Target, UPF0145 protein GX808_05335 from a Syntrophomonadaceae bacterium: MIITTTQTIENRSIQEYLGLVAGESIMEAHAAKEILNGIANNKDEASEIYKSKMTQARLSAIAEMIAKAEKMGADAIVAIGFNYQVIHDEMLMFATSGTAVKLAESALSM

Starting minibinder: SNPSKKQLEESLKMIKDLEKTAEEEMKKLEEMEKKAKKEEKKLKKEGDEKKLKKVRAKLRFVRHEKRNLKRIMRRLERIRKRVERELQ

The site comprised the target's N-terminal residues, Met1 to Arg12, and a largely helical surface from Ile35 to Glu70. The binder lay across it with two helices. All structures and binding effects described here were computed, not measured, and could be mistaken.

The first variant carried N2H and L29A in binder helix 1, where Asn2 had hydrogen-bonded to target Asn11 and Leu29 had grazed target Ser52 and Gln56. The pair likely left complex formation unaffected and was not kept. Neither new residue held a steady contact, suggesting that the old ones contributed little.

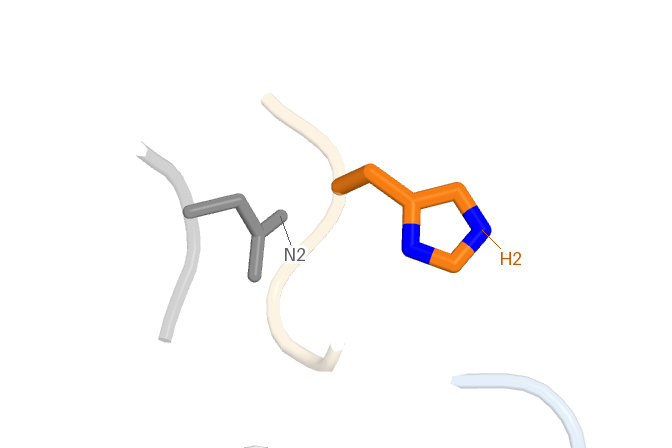
N2H, with the old binder laid onto the new pose and no target residue near enough to draw; close-ups show old side chains gray, new ones orange and target residues blue. In every panel, a dashed line is a polar contact in that particular model; only those that persist from model to model count as bonds in the text.

S11E and L76M replaced a helix 1 serine, which lay against target Ile2 and hydrogen-bonded to the Ile3 backbone, and a helix 2 leucine that brushed target Ile66. This binder was predicted to underperform the running best by far. It could not be placed with confidence, perhaps because glutamate was too large for the serine's niche, although L76M may have contributed.

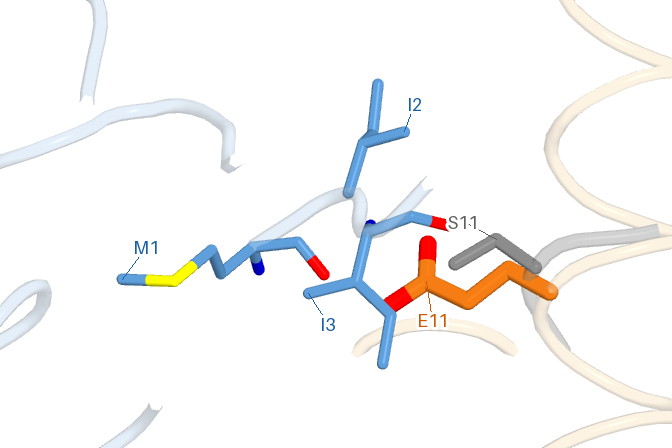
S11E beside target Met1, Ile2 and Ile3.

N2D and P3K changed the binder's tip, where Asn2 bonded to target Asn11 and Pro3 rested on target Glu10. They rendered the binder less potent in the prediction. Lys3 still met Glu10, and Asp2 lost the hydrogen bond. Since His2 had lost it without penalty, the contacts did not explain the decline.

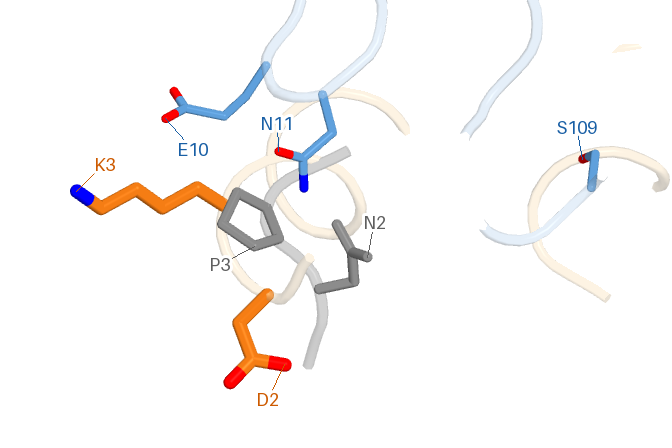
N2D and P3K near target Glu10, Asn11 and Ser109.

I15H and L18F altered helix 1 residues that rested on target Ile3 and Ile62, respectively. Together they likely had no net effect on complex formation and were set aside. His15 kept the Ile3 contact and bonded to the target's Met1 backbone, while Phe18 spanned Ile3 and Ile62. Contacts lost along helix 2 may have offset these gains.

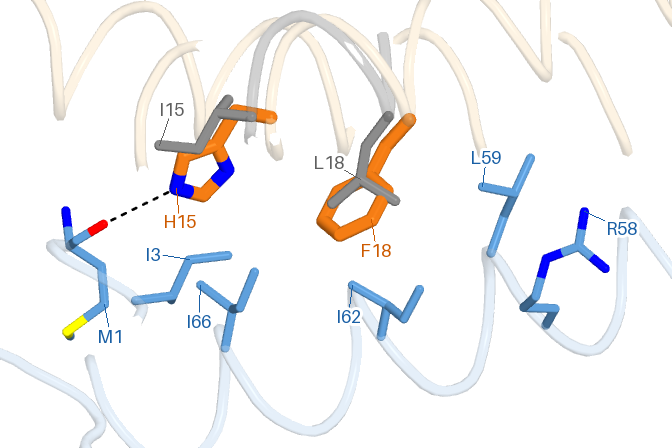
I15H and L18F among target Met1, Ile3, Leu59 and Ile62.

I72W and R75D fell in helix 2. Ile72 had sat against target Leu59, Ser60 and Ala63, and Arg75 had lain along target Ala63, Ile66 and Ala67 while pairing with Glu70. The variant underperformed the running best in the model. Trp72 kept the same neighbours, but Asp75 disengaged. Tryptophan's bulk or an acid near Glu70 could have been responsible.

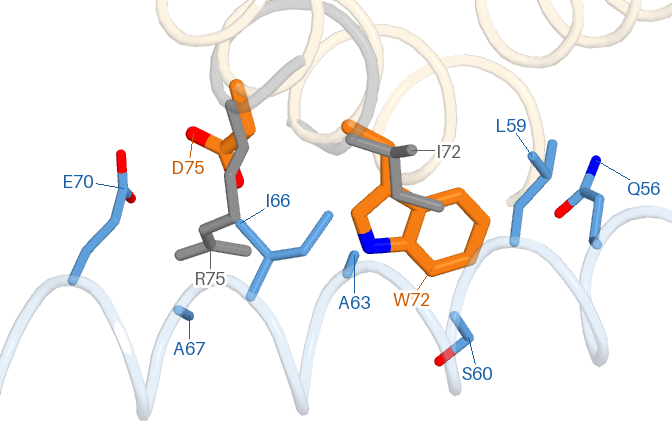
I72W and R75D facing target Leu59, Ser60, Ala63 and Glu70.

S11F and K54Y replaced the serine at the target's Ile3 backbone and a helix 2 lysine that touched target Gly38 and Ile39 and bonded to the Ala40 backbone. They were predicted to render the binder far less potent. No reliable pose emerged, again consistent with crowding at position 11, though the tyrosine could not be excluded.

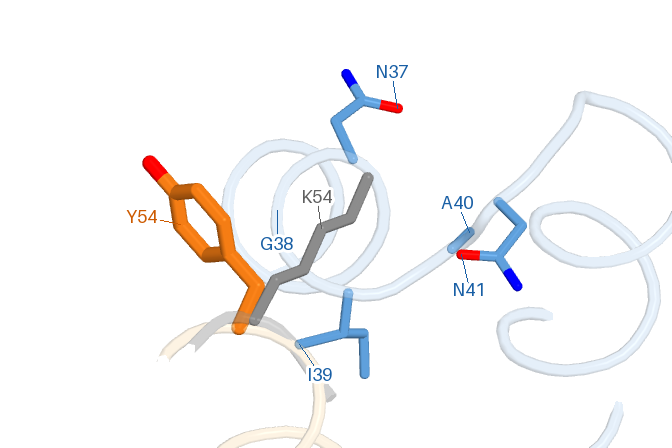
K54Y, laid onto the earlier design's pose, near target Gly38, Ile39 and Ala40.

K54H changed the same lysine, alongside N68L at a residue in slight contact with target Gln56 and Ser60. These mutations likely disfavored complex formation. His54 only skimmed target Gly38, and Leu68 only skimmed Gln56. Histidine probably lacked the reach and flexibility that let lysine engage Ile39 and Ala40.

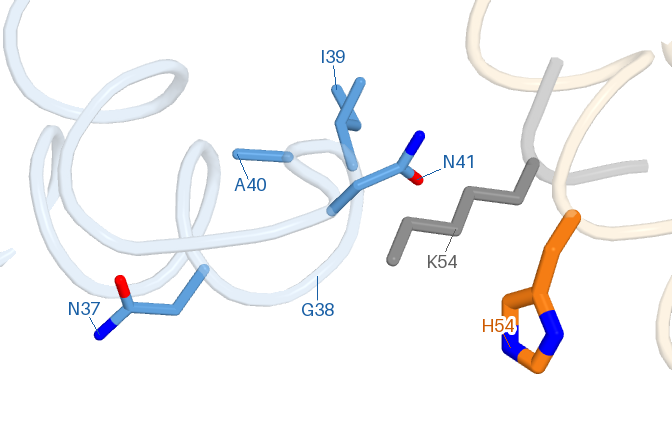
K54H beside target Gly38, Ile39 and Ala40.

Q7Y and E65L altered one residue in each helix. Gln7 had touched target Ile9 and bonded to the Thr8 and Glu10 backbones, while Glu65 had formed a salt bridge with target Lys53 and a hydrogen bond with Gln56. This binder was predicted to outbind the running best by a wide margin and replaced it. Tyr7 covered target Ile2, Ile9 and Glu10 while keeping the Glu10 backbone bond. Leu65 lay against Lys53 and Gln56, its own backbone bonding to the latter. Both plausibly buried more nonpolar surface, but their shares could not be separated.

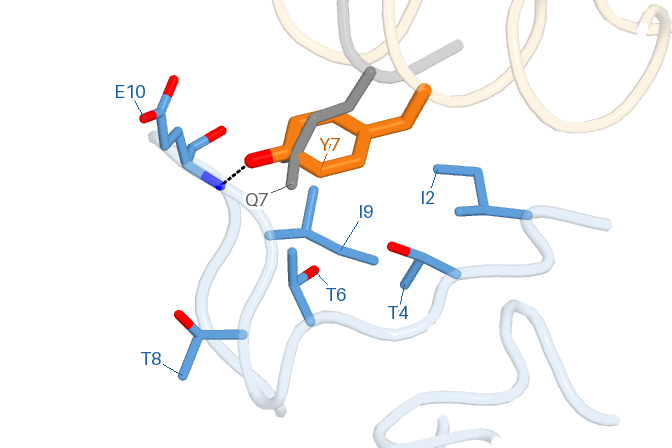
Q7Y among target Ile2, Thr8, Ile9 and Glu10.

On this new background, I15T and K58E changed an isoleucine now only grazing target Ile3 and a helix 2 lysine that touched target Ile39 and Ile49, bonded to Asn41 and paired with Glu45. They rendered the binder less potent in the calculation. Thr15 remained marginal, whereas Glu58 retained only the Ile39 contact and sat close to Glu45, making charge repulsion the likely cause.

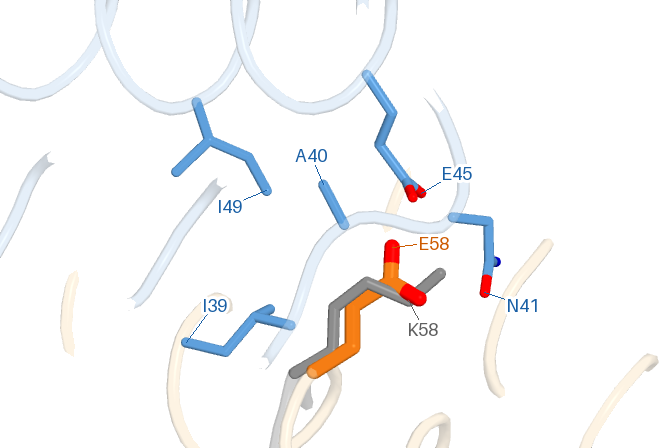
K58E near target Ile39, Asn41, Glu45 and Ile49.

E39I and I72V replaced a helix 1 glutamate bonded to target Asn41 and the isoleucine now against target Gln56, Leu59 and Ser60. The pair likely disfavored complex formation. The binder's Ile39 made no lasting contact, and Val72 no longer reached Gln56. Valine may have filled the space less well, or the lost hydrogen bond may have mattered.

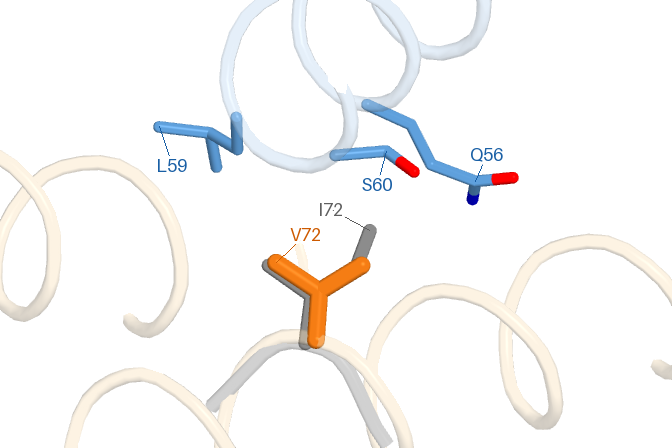
I72V against target Gln56, Leu59 and Ser60.

E25N and V83I changed a helix 1 glutamate that touched and hydrogen-bonded to target Ser52, and a helix 2 valine at the fringe of target Met1. The variant was expected to outbind the running best and was carried forward. Asn25 preserved the Ser52 contacts, Ile83 lightly met Met1 and Ile3, and binder Lys28 gained a salt bridge to target Glu48. Removing a nearby negative charge may have encouraged that pairing.

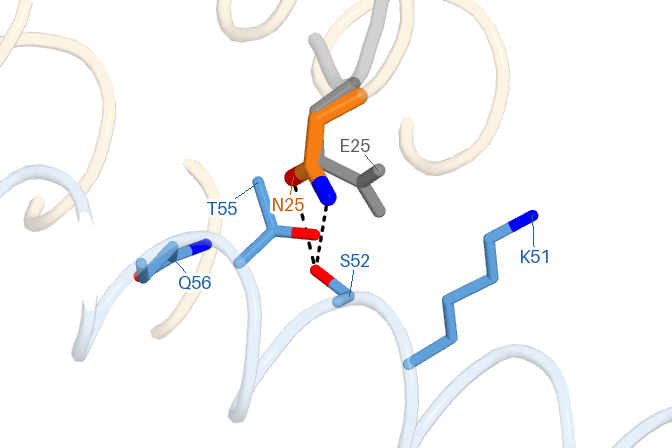
E25N beside target Lys51, Ser52, Thr55 and Gln56.

K28E and E39D altered the binder residues paired with target Glu48 and Asn41, respectively. They left its predicted potency about the same and were not retained. Both new side chains made only glancing contact, so the salt bridge and hydrogen bond appeared dispensable. This weakened the salt bridge as an explanation for the preceding gain.

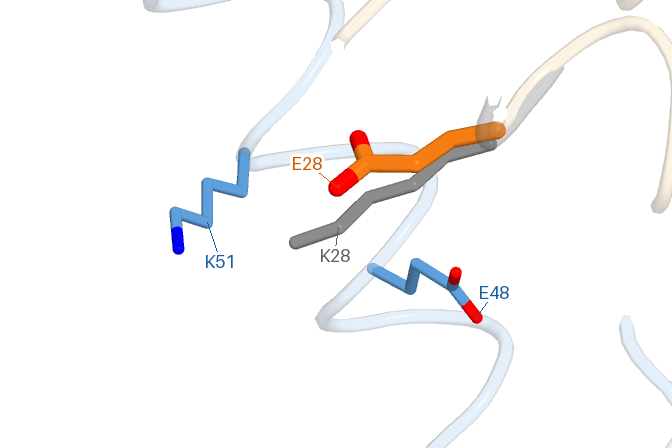
K28E near target Glu48 and Lys51.

L8F and L65Q replaced leucines resting on target Ile2 and Lys53, respectively. They likely disfavored complex formation. Phe8 added contact with target Met1, while Gln65 gained a side-chain bond to target Gln56 but left Lys53. With the earlier result for E65L, this suggested that position 65 preferred a nonpolar residue, though Phe8 may have shared the cost.

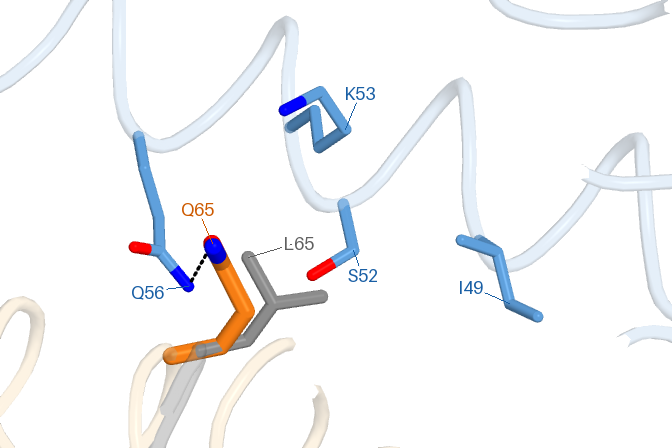
L65Q beside target Ser52, Lys53 and Gln56.

K6V and K58R changed lysines that formed salt bridges with target Glu10 and Glu45, respectively. This binder matched the running best in predicted binding and was not adopted. Val6 lost its contact, but Arg58 kept the Glu45 bridge, lay against target Ile39 and Ile49, and bonded to the Ile39 backbone. Either long, positive side chain seemed to suit position 58.

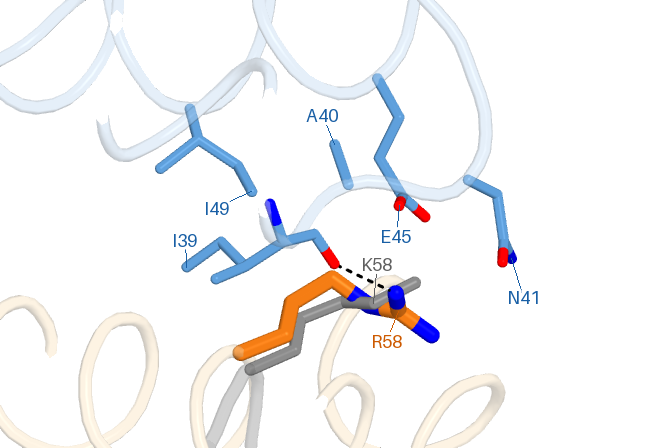
K58R among target Ile39, Asn41, Glu45 and Ile49.

L8E and R75P replaced the leucine on target Ile2 and the arginine, which by now touched target Ala63 and bonded to its backbone. They rendered the binder neither more nor less potent in the model, and the running best stood. Glu8 still lay against Ile2, while Pro75 scarcely reached Ala63. Proline usually strains a helix, and the contacts did not explain its tolerance, but Arg75 appeared inessential in this design.

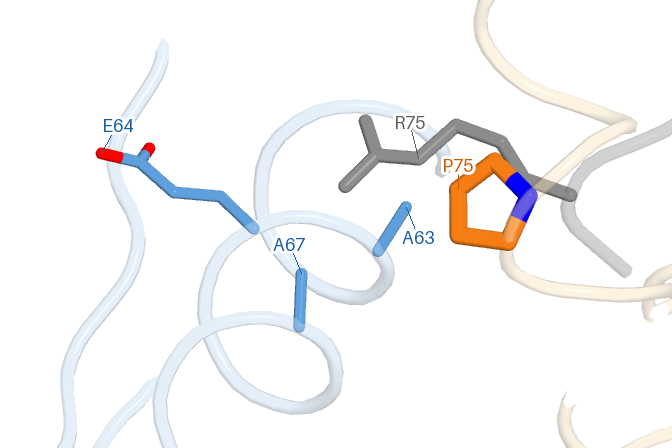
R75P near target Ala63, Glu64 and Ala67.

S11I and K54M changed the serine bonded to the target's Ile3 backbone and the lysine resting on target Ile39. They likely disfavored complex formation strongly, and no dependable pose was found. Glutamate, phenylalanine and isoleucine at position 11 had now given the same result with different partner mutations, pointing to a need for serine's small size, its hydroxyl, or both.

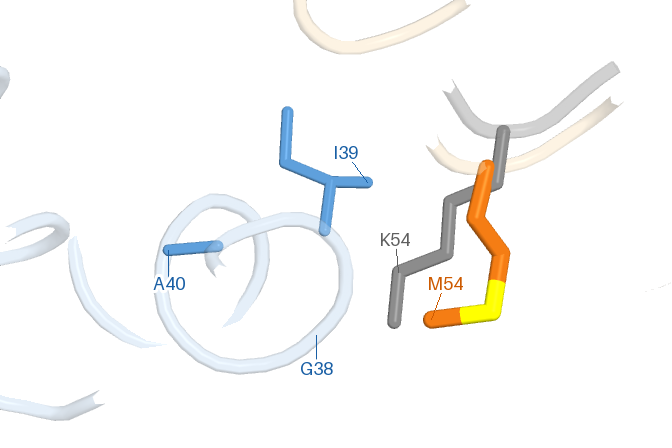
K54M beside target Gly38, Ile39 and Ala40.

P3E and K28F replaced a proline now touching target Ser106 and the lysine paired with target Glu48. The variant was predicted to outbind the running best and took its place. Glu3 lay against target Glu10 and Asn11, and Phe28 spread over target Glu48, Ile49 and Ser52. The ring plausibly offered more than the dispensable salt bridge had, although neither mutation was tested alone.

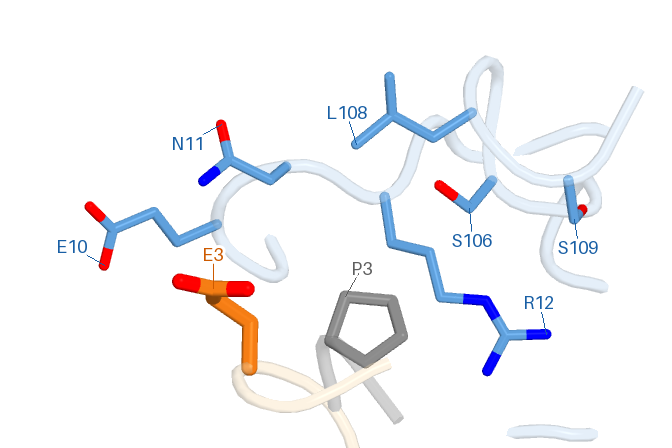
P3E near target Glu10, Asn11, Arg12 and Ser106.

That variant was the best overall. It carried P3E, Q7Y, E25N, K28F, E65L and V83I, had a confidently modelled interface, and was predicted to bind far better than the starting design.

Final minibinder: SNESKKYLEESLKMIKDLEKTAEENMKFLEEMEKKAKKEEKKLKKEGDEKKLKKVRAKLRFVRHLKRNLKRIMRRLERIRKRIERELQ

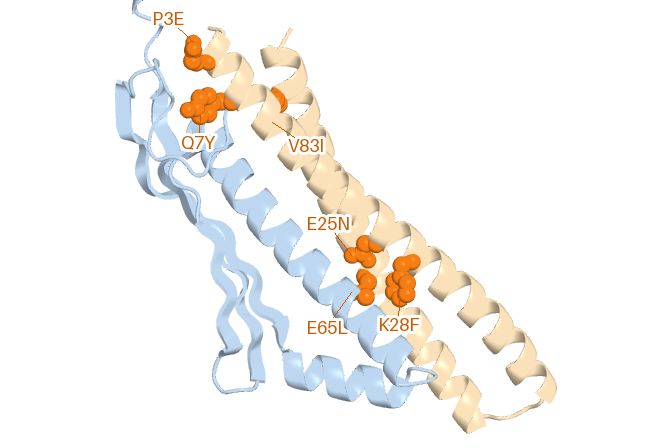
The final complex, with the target pale blue, the binder pale orange and the side chains that differ from the start as orange spheres.

Because mutations came in pairs, the preferences of individual positions remained inferences. At the target's N-terminus, the predictions favored serine at binder position 11, bonded to the Ile3 backbone, and tyrosine at position 7, covering Ile2 and Ile9. Along the helical surface, they favored a neutral hydrogen-bonding residue at 25 for target Ser52, an aromatic ring at 28 over target Ile49, leucine at 65 against target Lys53 and Gln56, and isoleucine at 72 beside target Leu59. Near target Ile39 and Glu45, they favored lysine at 54 and lysine or arginine at 58. The binder's Met14, Leu18, Met32 and Phe61 supplied further nonpolar contact.

The predictions argued most strongly against larger residues at position 11, and also against an acid at 58, a polar residue at 65, and replacing Lys54 or Ile72. Apart from the pairing with target Glu45, they generally favored well-fitted nonpolar surface over the preservation of salt bridges.